# Designing a minibinder against ribosomal protein uL5

A surface rich in exposed backbone and charged side chains poses a chemical problem: water already serves these groups well, so a binder must replace the hydrogen bonds it displaces while covering what nonpolar surface it can reach. Our site, formed largely by loops and strands, lies on the large ribosomal subunit protein uL5 of Mannheimia succiniciproducens.

Target sequence: MAKLHDYYRDQVVNELKTKFNYASVMQVPRIEKITLNMGVGEALTDKKLLDNAVADLTAISGQKPLITKARKSVAGFKIRQGYPIGCKVTLRGERMWEFLERLITIAVPRIRDFRGLSAKSFDGRGNYSMGVREQIIFPEIDYDKVDRVRGLDITITTTAKSDEEGQALLAAFNFPFRK

The starting binder has 65 residues in three helices: GYEERRGEKALKYFSKKIQKAKSKEEIKIILINGSQKFQSIISDKELADKMFDRLAKIGEEKDNQ

Modelled complex:
Amino acid sequence: MAKLHDYYRDQVVNELKTKFNYASVMQVPRIEKITLNMGVGEALTDKKLLDNAVADLTAISGQKPLITKARKSVAGFKIRQGYPIGCKVTLRGERMWEFLERLITIAVPRIRDFRGLSAKSFDGRGNYSMGVREQIIFPEIDYDKVDRVRGLDITITTTAKSDEEGQALLAAFNFPFRK
Amino acid sequence: GYEERRGEKALKYFSKKIQKAKSKEEIKIILINGSQKFQSIISDKELADKMFDRLAKIGEEKDNQ
């Protein structure tokens, strides 16, 4: 059961409709998907690092990630086309809402020296990106069994038409933007 | 558009990391992570490849210093 999905339907839609004077609830922006991404450049020297990154992302997301592969060779650095370089997963629906709840309420408060998320990380169309330096902030990661601290990138894609609307959408879920 | 903005932001970040790199191996790891990042935030494959080509050139220039 995704409490944030119910909260969006029951509270956030009306709050945003009033704030932006939308003509109908169909115009209210929504969260479309969340993408988690791990780059594992060190996998070239230790393939276990990629396997462990896949395991971490699977644990965090509840969904098996796709392996990303090098698209172009760079001979001077011995980078070969087709070589695995990281992993990513796209969350939609209930898994997306459950992840968003854990992100806001559990993971983000665990960030070292956390002073708020930058509101400048919107892309101009209401989509938000953030970096996490340490996967251990997620409750699904057992700190005592971590092979390596590794980071990931999180992108929240919305149907907002502007960064103002996107920011208001995320703020309605108590996203902790820096003042 | 907006994918170009995302790409430029990532390129700036990885370029700064390359300038601080102390070895060819560090540059190589940064290029791999950059390639993966461009693929994840840019759906236009031609644009993603263009962004990677720019980063790779920066890496080559640093390696030759």

All structures and outcomes here are computed predictions, untested by experiment. Each variant is made from the running best and compared with it.

## The target's basic loop and neighbouring strands

K45H changes a lysine on binder helix 3 that lies against target R71, placing two positive charges close together. The calculation is indifferent, and the starting design remains the running best. H45 keeps the contact and hydrogen-bonds to R71, so the charge repulsion probably costs little in the first place.

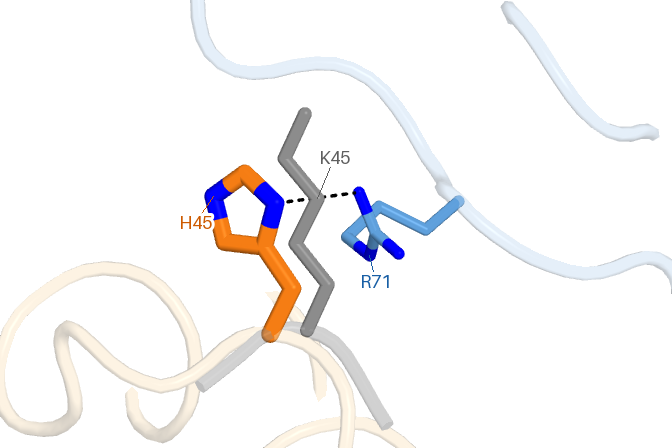
K45H beside target R71, with the old side chain gray, the new one orange and target residues blue. Throughout, dashed lines are the polar contacts of just the one model drawn; some don't hold up in repeat predictions, and the text doesn't count them.

S35Q lengthens a serine on binder helix 2 that only grazes target A70 and I85. The modelled interface improves greatly, and this variant becomes the running best. Q35 rests against target A70, K72 and I85 and hydrogen-bonds to the backbone of R71 and K72, while binder Q39 gains a bond to the R71 backbone. The longer side chain likely fills a gap and supplies partners for exposed peptide groups.

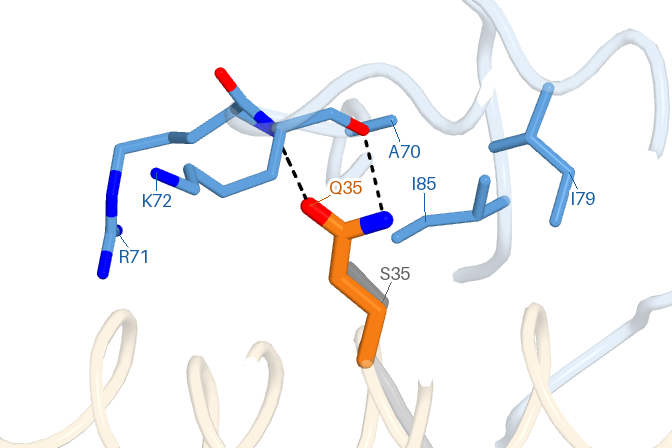
S35Q with target A70, R71, K72, I79 and I85.

Next door, Q36H replaces a glutamine that hydrogen-bonds to target N37 and T68 and covers G39, I85 and G86. The predicted effect is neutral, so Q36 stays. Histidine keeps the T68 bond and exchanges the N37 bond for one to the target's M38 backbone, apparently an even trade.

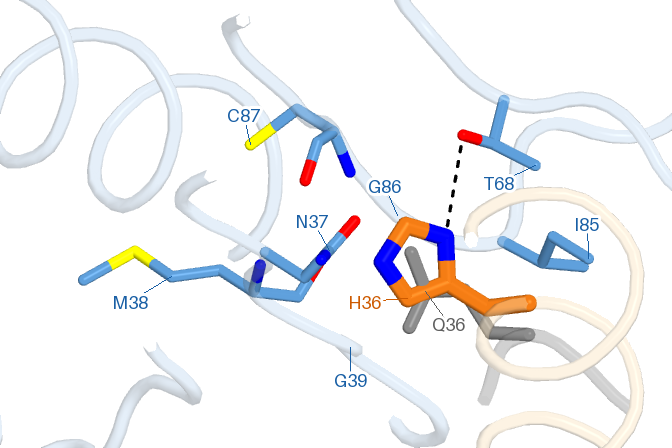
Q36H among target N37, M38, G39, T68 and I85.

D49Q removes the charge from a helix 3 aspartate that forms a salt bridge with target R71 and touches K72. The calculation disfavors the change, and it is dropped. Q49 still meets K72, but the salt bridge disappears, as does the packing of binder Q35 against K72. A neutral amide seems a poor substitute for a carboxylate beside this basic loop.

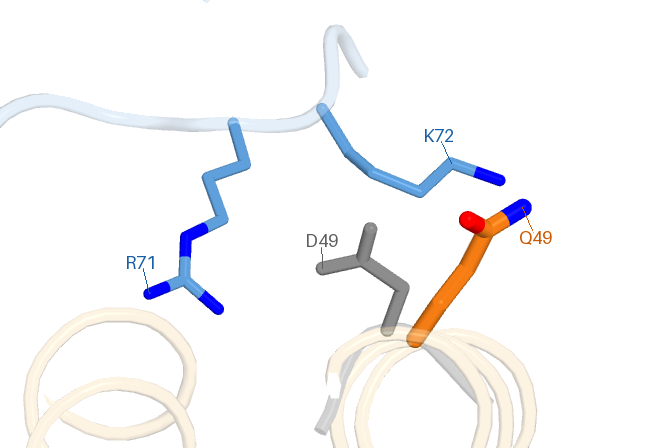
D49Q with target R71 and K72.

## Along binder helix 2

K28R exchanges one basic residue for another where the binder leans on target F77 and I79. The predicted effect is positive, and R28 joins Q35 in the running best. Arginine keeps both contacts and, in this model, also reaches target L44. Its broad, flat guanidinium group may cover this nonpolar patch better, though the contacts alone do not establish why.

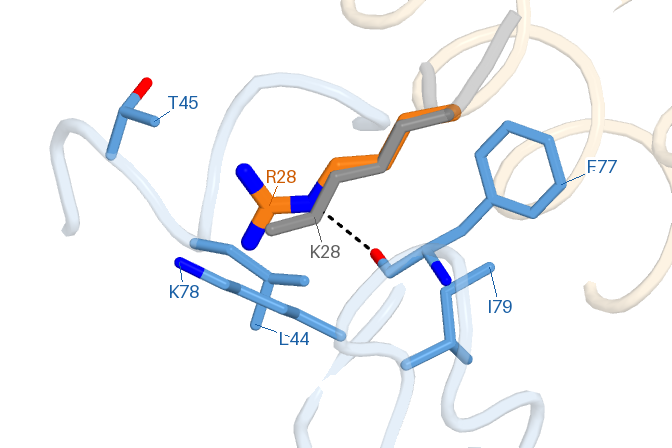
K28R near target L44, F77 and I79.

I29E+K45F alters two binder positions: I29, which sits against target G41 and E42, and K45, which touches target R71. The modelled interface deteriorates, and neither change is kept. Both new side chains retain those partners, but E29 brings a negative charge close to E42, and binder Q36 loses a bond to the target's G39 backbone. Repulsion is a plausible cause, although the two changes cannot be judged separately.

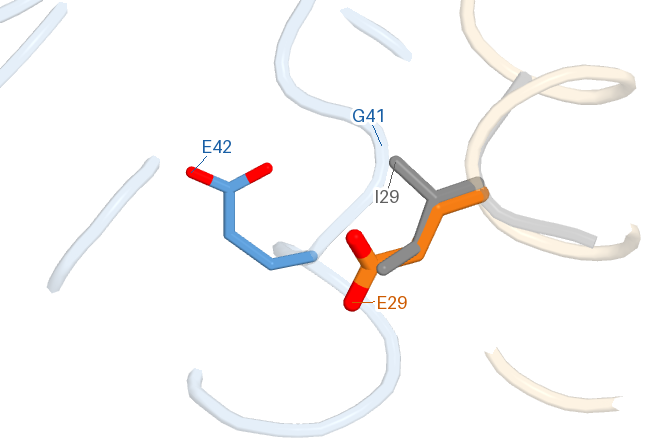
I29E beside target G41 and E42.

E25A trims a helix 2 glutamate that has only marginal contact with target T45. The prediction hardly moves, and the running best keeps E25. A25 has no lasting target contact, while elsewhere binder R6 settles against target D123. Position 25 appears to contribute little.

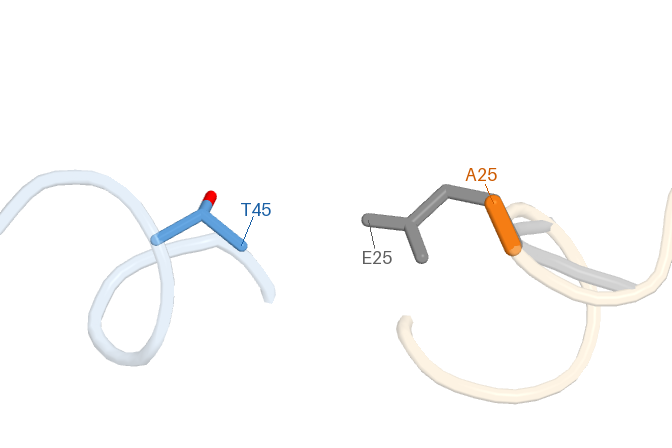
E25A near target T45.

Q36H+S40Q changes successive turns of helix 2. Binder Q36 hydrogen-bonds to target N37, T68 and the G39 backbone, while S40 touches and hydrogen-bonds to N37. The pair is favored by the calculation, and both changes are carried forward. H36 bonds to target N37, T68 and the M38 backbone and lies across the strands; Q40 touches N37 without the serine's bond. On helix 3, D49 gains packing against target R71, and A56 against V74. Since Q36H alone is neutral in an earlier background, the gain may come from Q40 or from the two residues working together.

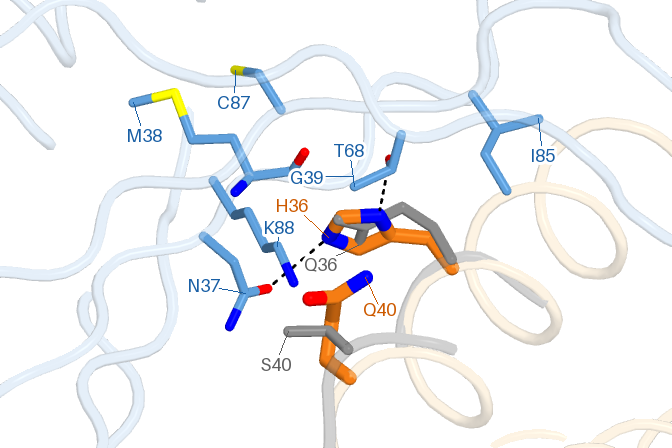
Q36H+S40Q with target N37, M38, G39, T68, I85, C87 and K88.

## Polar contacts around target R71 and N37

Q35H puts a ring in place of the binder glutamine that contacts target A70, K72 and I85 and bonds to the R71 and K72 backbone. The modelled interface is about as good as before, and Q35 is retained. H35 makes the same backbone bonds, although binder Q39 loses its bond to R71. Reach and hydrogen bonding, which glutamine and histidine both offer, probably matter more here than exact shape.

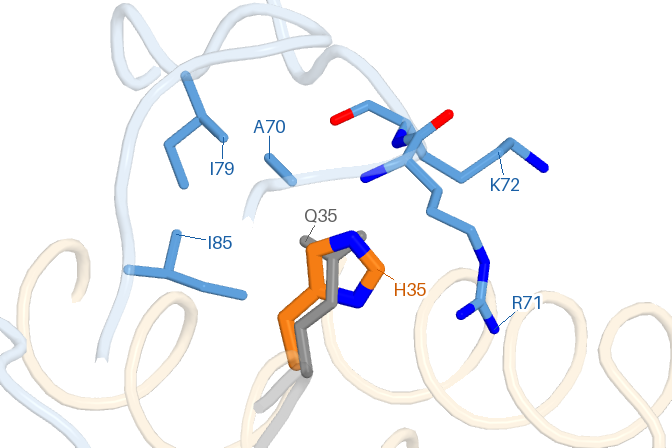
Q35H with target A70, R71, K72 and I85.

D49Y introduces an aromatic side chain where the binder's aspartate touches target R71 and K72 and pairs with the charge of R71. The predicted effect is negative, so D49 stays. Tyrosine contacts both residues but forms no salt bridge, and binder Q35 again loses its packing against K72. Two quite different neutral replacements now point to the value of the negative charge.

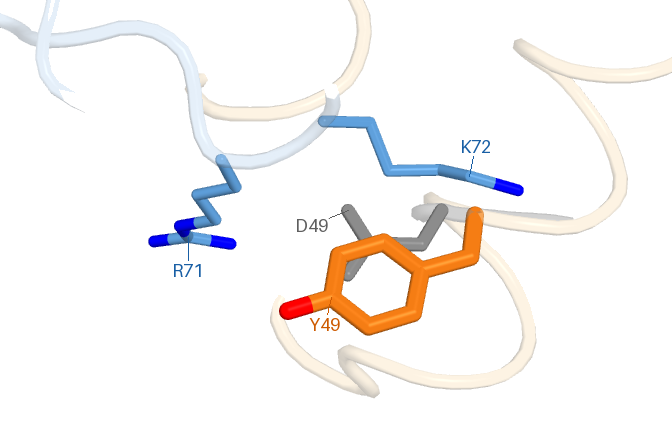
D49Y beside target R71 and K72.

Q40L swaps the helix 2 glutamine resting on target N37 for a branched hydrocarbon. The calculation strongly disfavors this variant, and it is set aside. L40 finds no stable partner and the binder shifts on the target. Some new contacts form, but binder I29 leaves target E42, L31 leaves F77, and N33 loses its bond to the V40 backbone. Serine and glutamine both engage N37, suggesting that a polar residue here helps seat the helix.

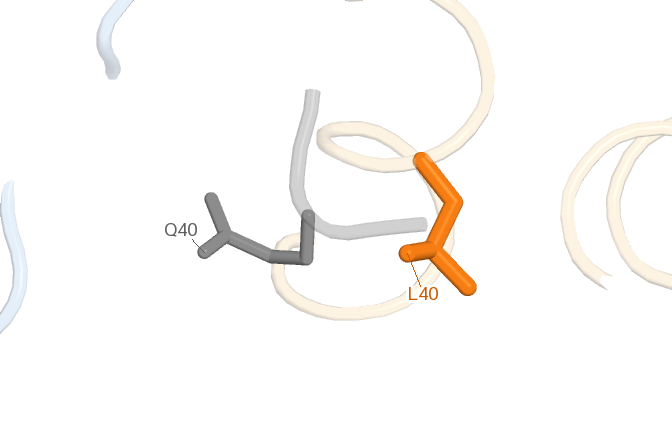
Q40L, with the old binder laid onto the new pose.

## The nonpolar patch and surrounding loops

R28K returns lysine to the binder position where arginine lies against target F77 and I79. The modelled interface deteriorates, and R28 remains. K28 touches both residues, adds target L44 and bonds to the F77 backbone, while the distant salt bridge from binder R6 to target D123 is lost. Arginine is thus preferred in two backgrounds, but the local contacts do not explain it: reaching L44 is evidently not enough.

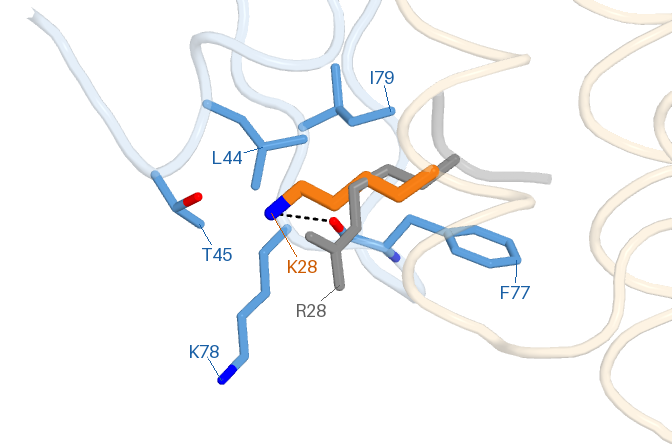
R28K near target L44, F77 and I79.

A56M+G59P changes two small residues on binder helix 3: A56 touches target V74, and G59 just brushes F77. The predicted effect is strongly negative, and the running best stands. M56 contacts V74 and P59 contacts F77, yet binder L31 loses target I79, D63 loses F77, and N33 loses its V40 bond. Proline, which lacks a backbone NH, may distort the helix, or methionine may crowd the interface; this variant cannot distinguish the two.

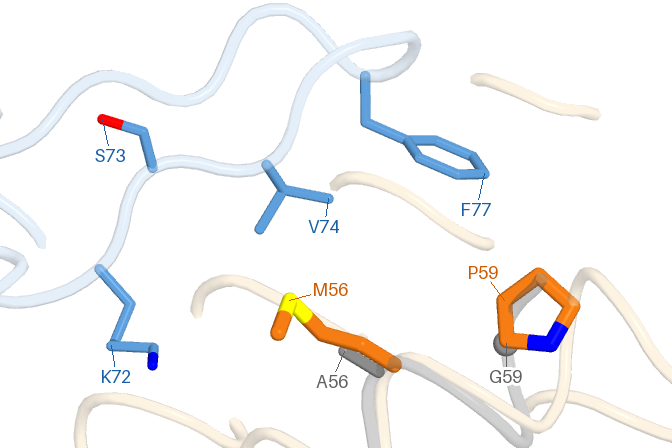
A56M+G59P with target K72, S73, V74 and F77.

A48T enlarges a helix 3 alanine at the edge of contact with target R71. The change is disfavored by the calculation and is not kept. T48 makes no persistent target contact. Binder D49 loses its packing against target R71, Q35 loses its packing against K72, and the charge of binder K45 sits close to R71 again. Threonine's branched side chain suits helices less well than alanine and may disturb its neighbours.

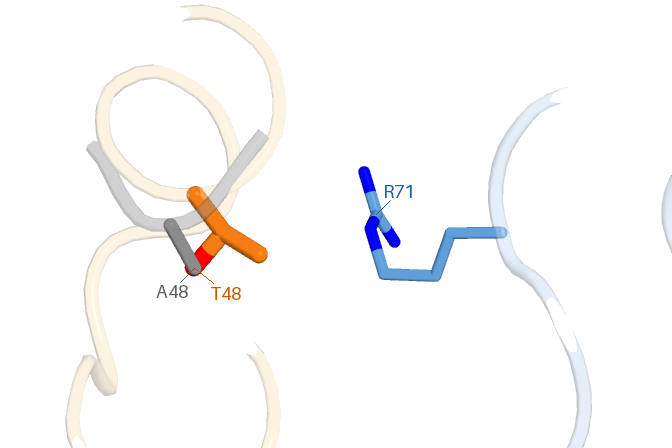
A48T near target R71.

N33V replaces a helix 2 asparagine that hydrogen-bonds to the backbone of target V40 and G41. The modelled interface deteriorates sharply, so N33 is retained. Valine's side chain cannot make these bonds and does not engage the target. Binder I29 also loses target E42, and H36 loses its bond to T68. The asparagine probably anchors this stretch of helix to the loop.

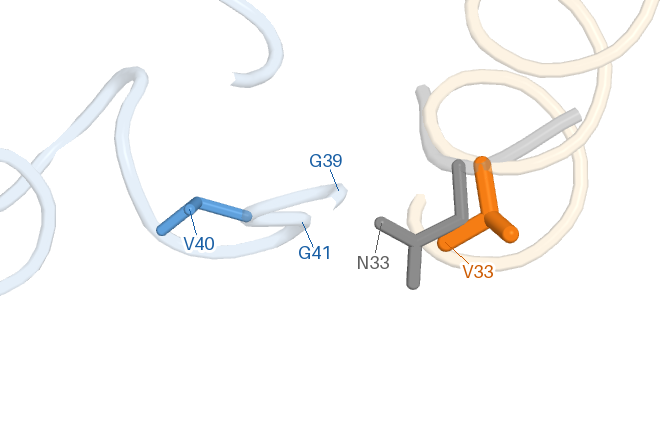
N33V with target G39, V40 and G41.

## What this target wants from a binder

The overall best design carries K28R+S35Q+Q36H+S40Q. The calculation strongly favors it over the start and predicts its interface with confidence.

Its sequence is: GYEERRGEKALKYFSKKIQKAKSKEEIRIILINGQHKFQQIISDKELADKMFDRLAKIGEEKDNQ

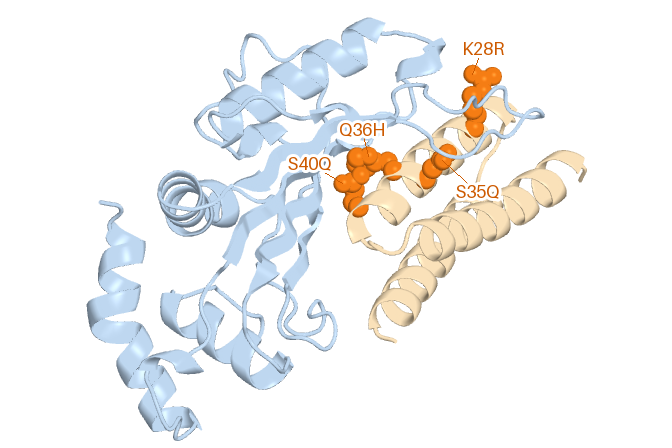
The whole final complex, with the target pale blue, the binder pale orange and side chains that differ from the start as orange spheres.

The predictions favor an interface carried by binder helix 2, with polar side chains that reach the target's backbone: asparagine at 33 for V40 and G41, and glutamine or histidine at 35 for R71 and K72. Histidine at 36 together with glutamine at 40 suits the strands around target N37 and T68. Arginine is preferred to lysine at 28, beside target F77 and I79. Binder I27, L31 and I32 supply nonpolar contact nearby, although no variant tests them.

On helix 3, the predictions favor aspartate at 49 opposite target R71, and alanine over threonine at 48. Alanine at 25 and histidine at 45 are tolerated without benefit. The calculations argue against branched hydrocarbons at 33 or 40, against removing the charge at 49, and against the combinations I29E+K45F and A56M+G59P.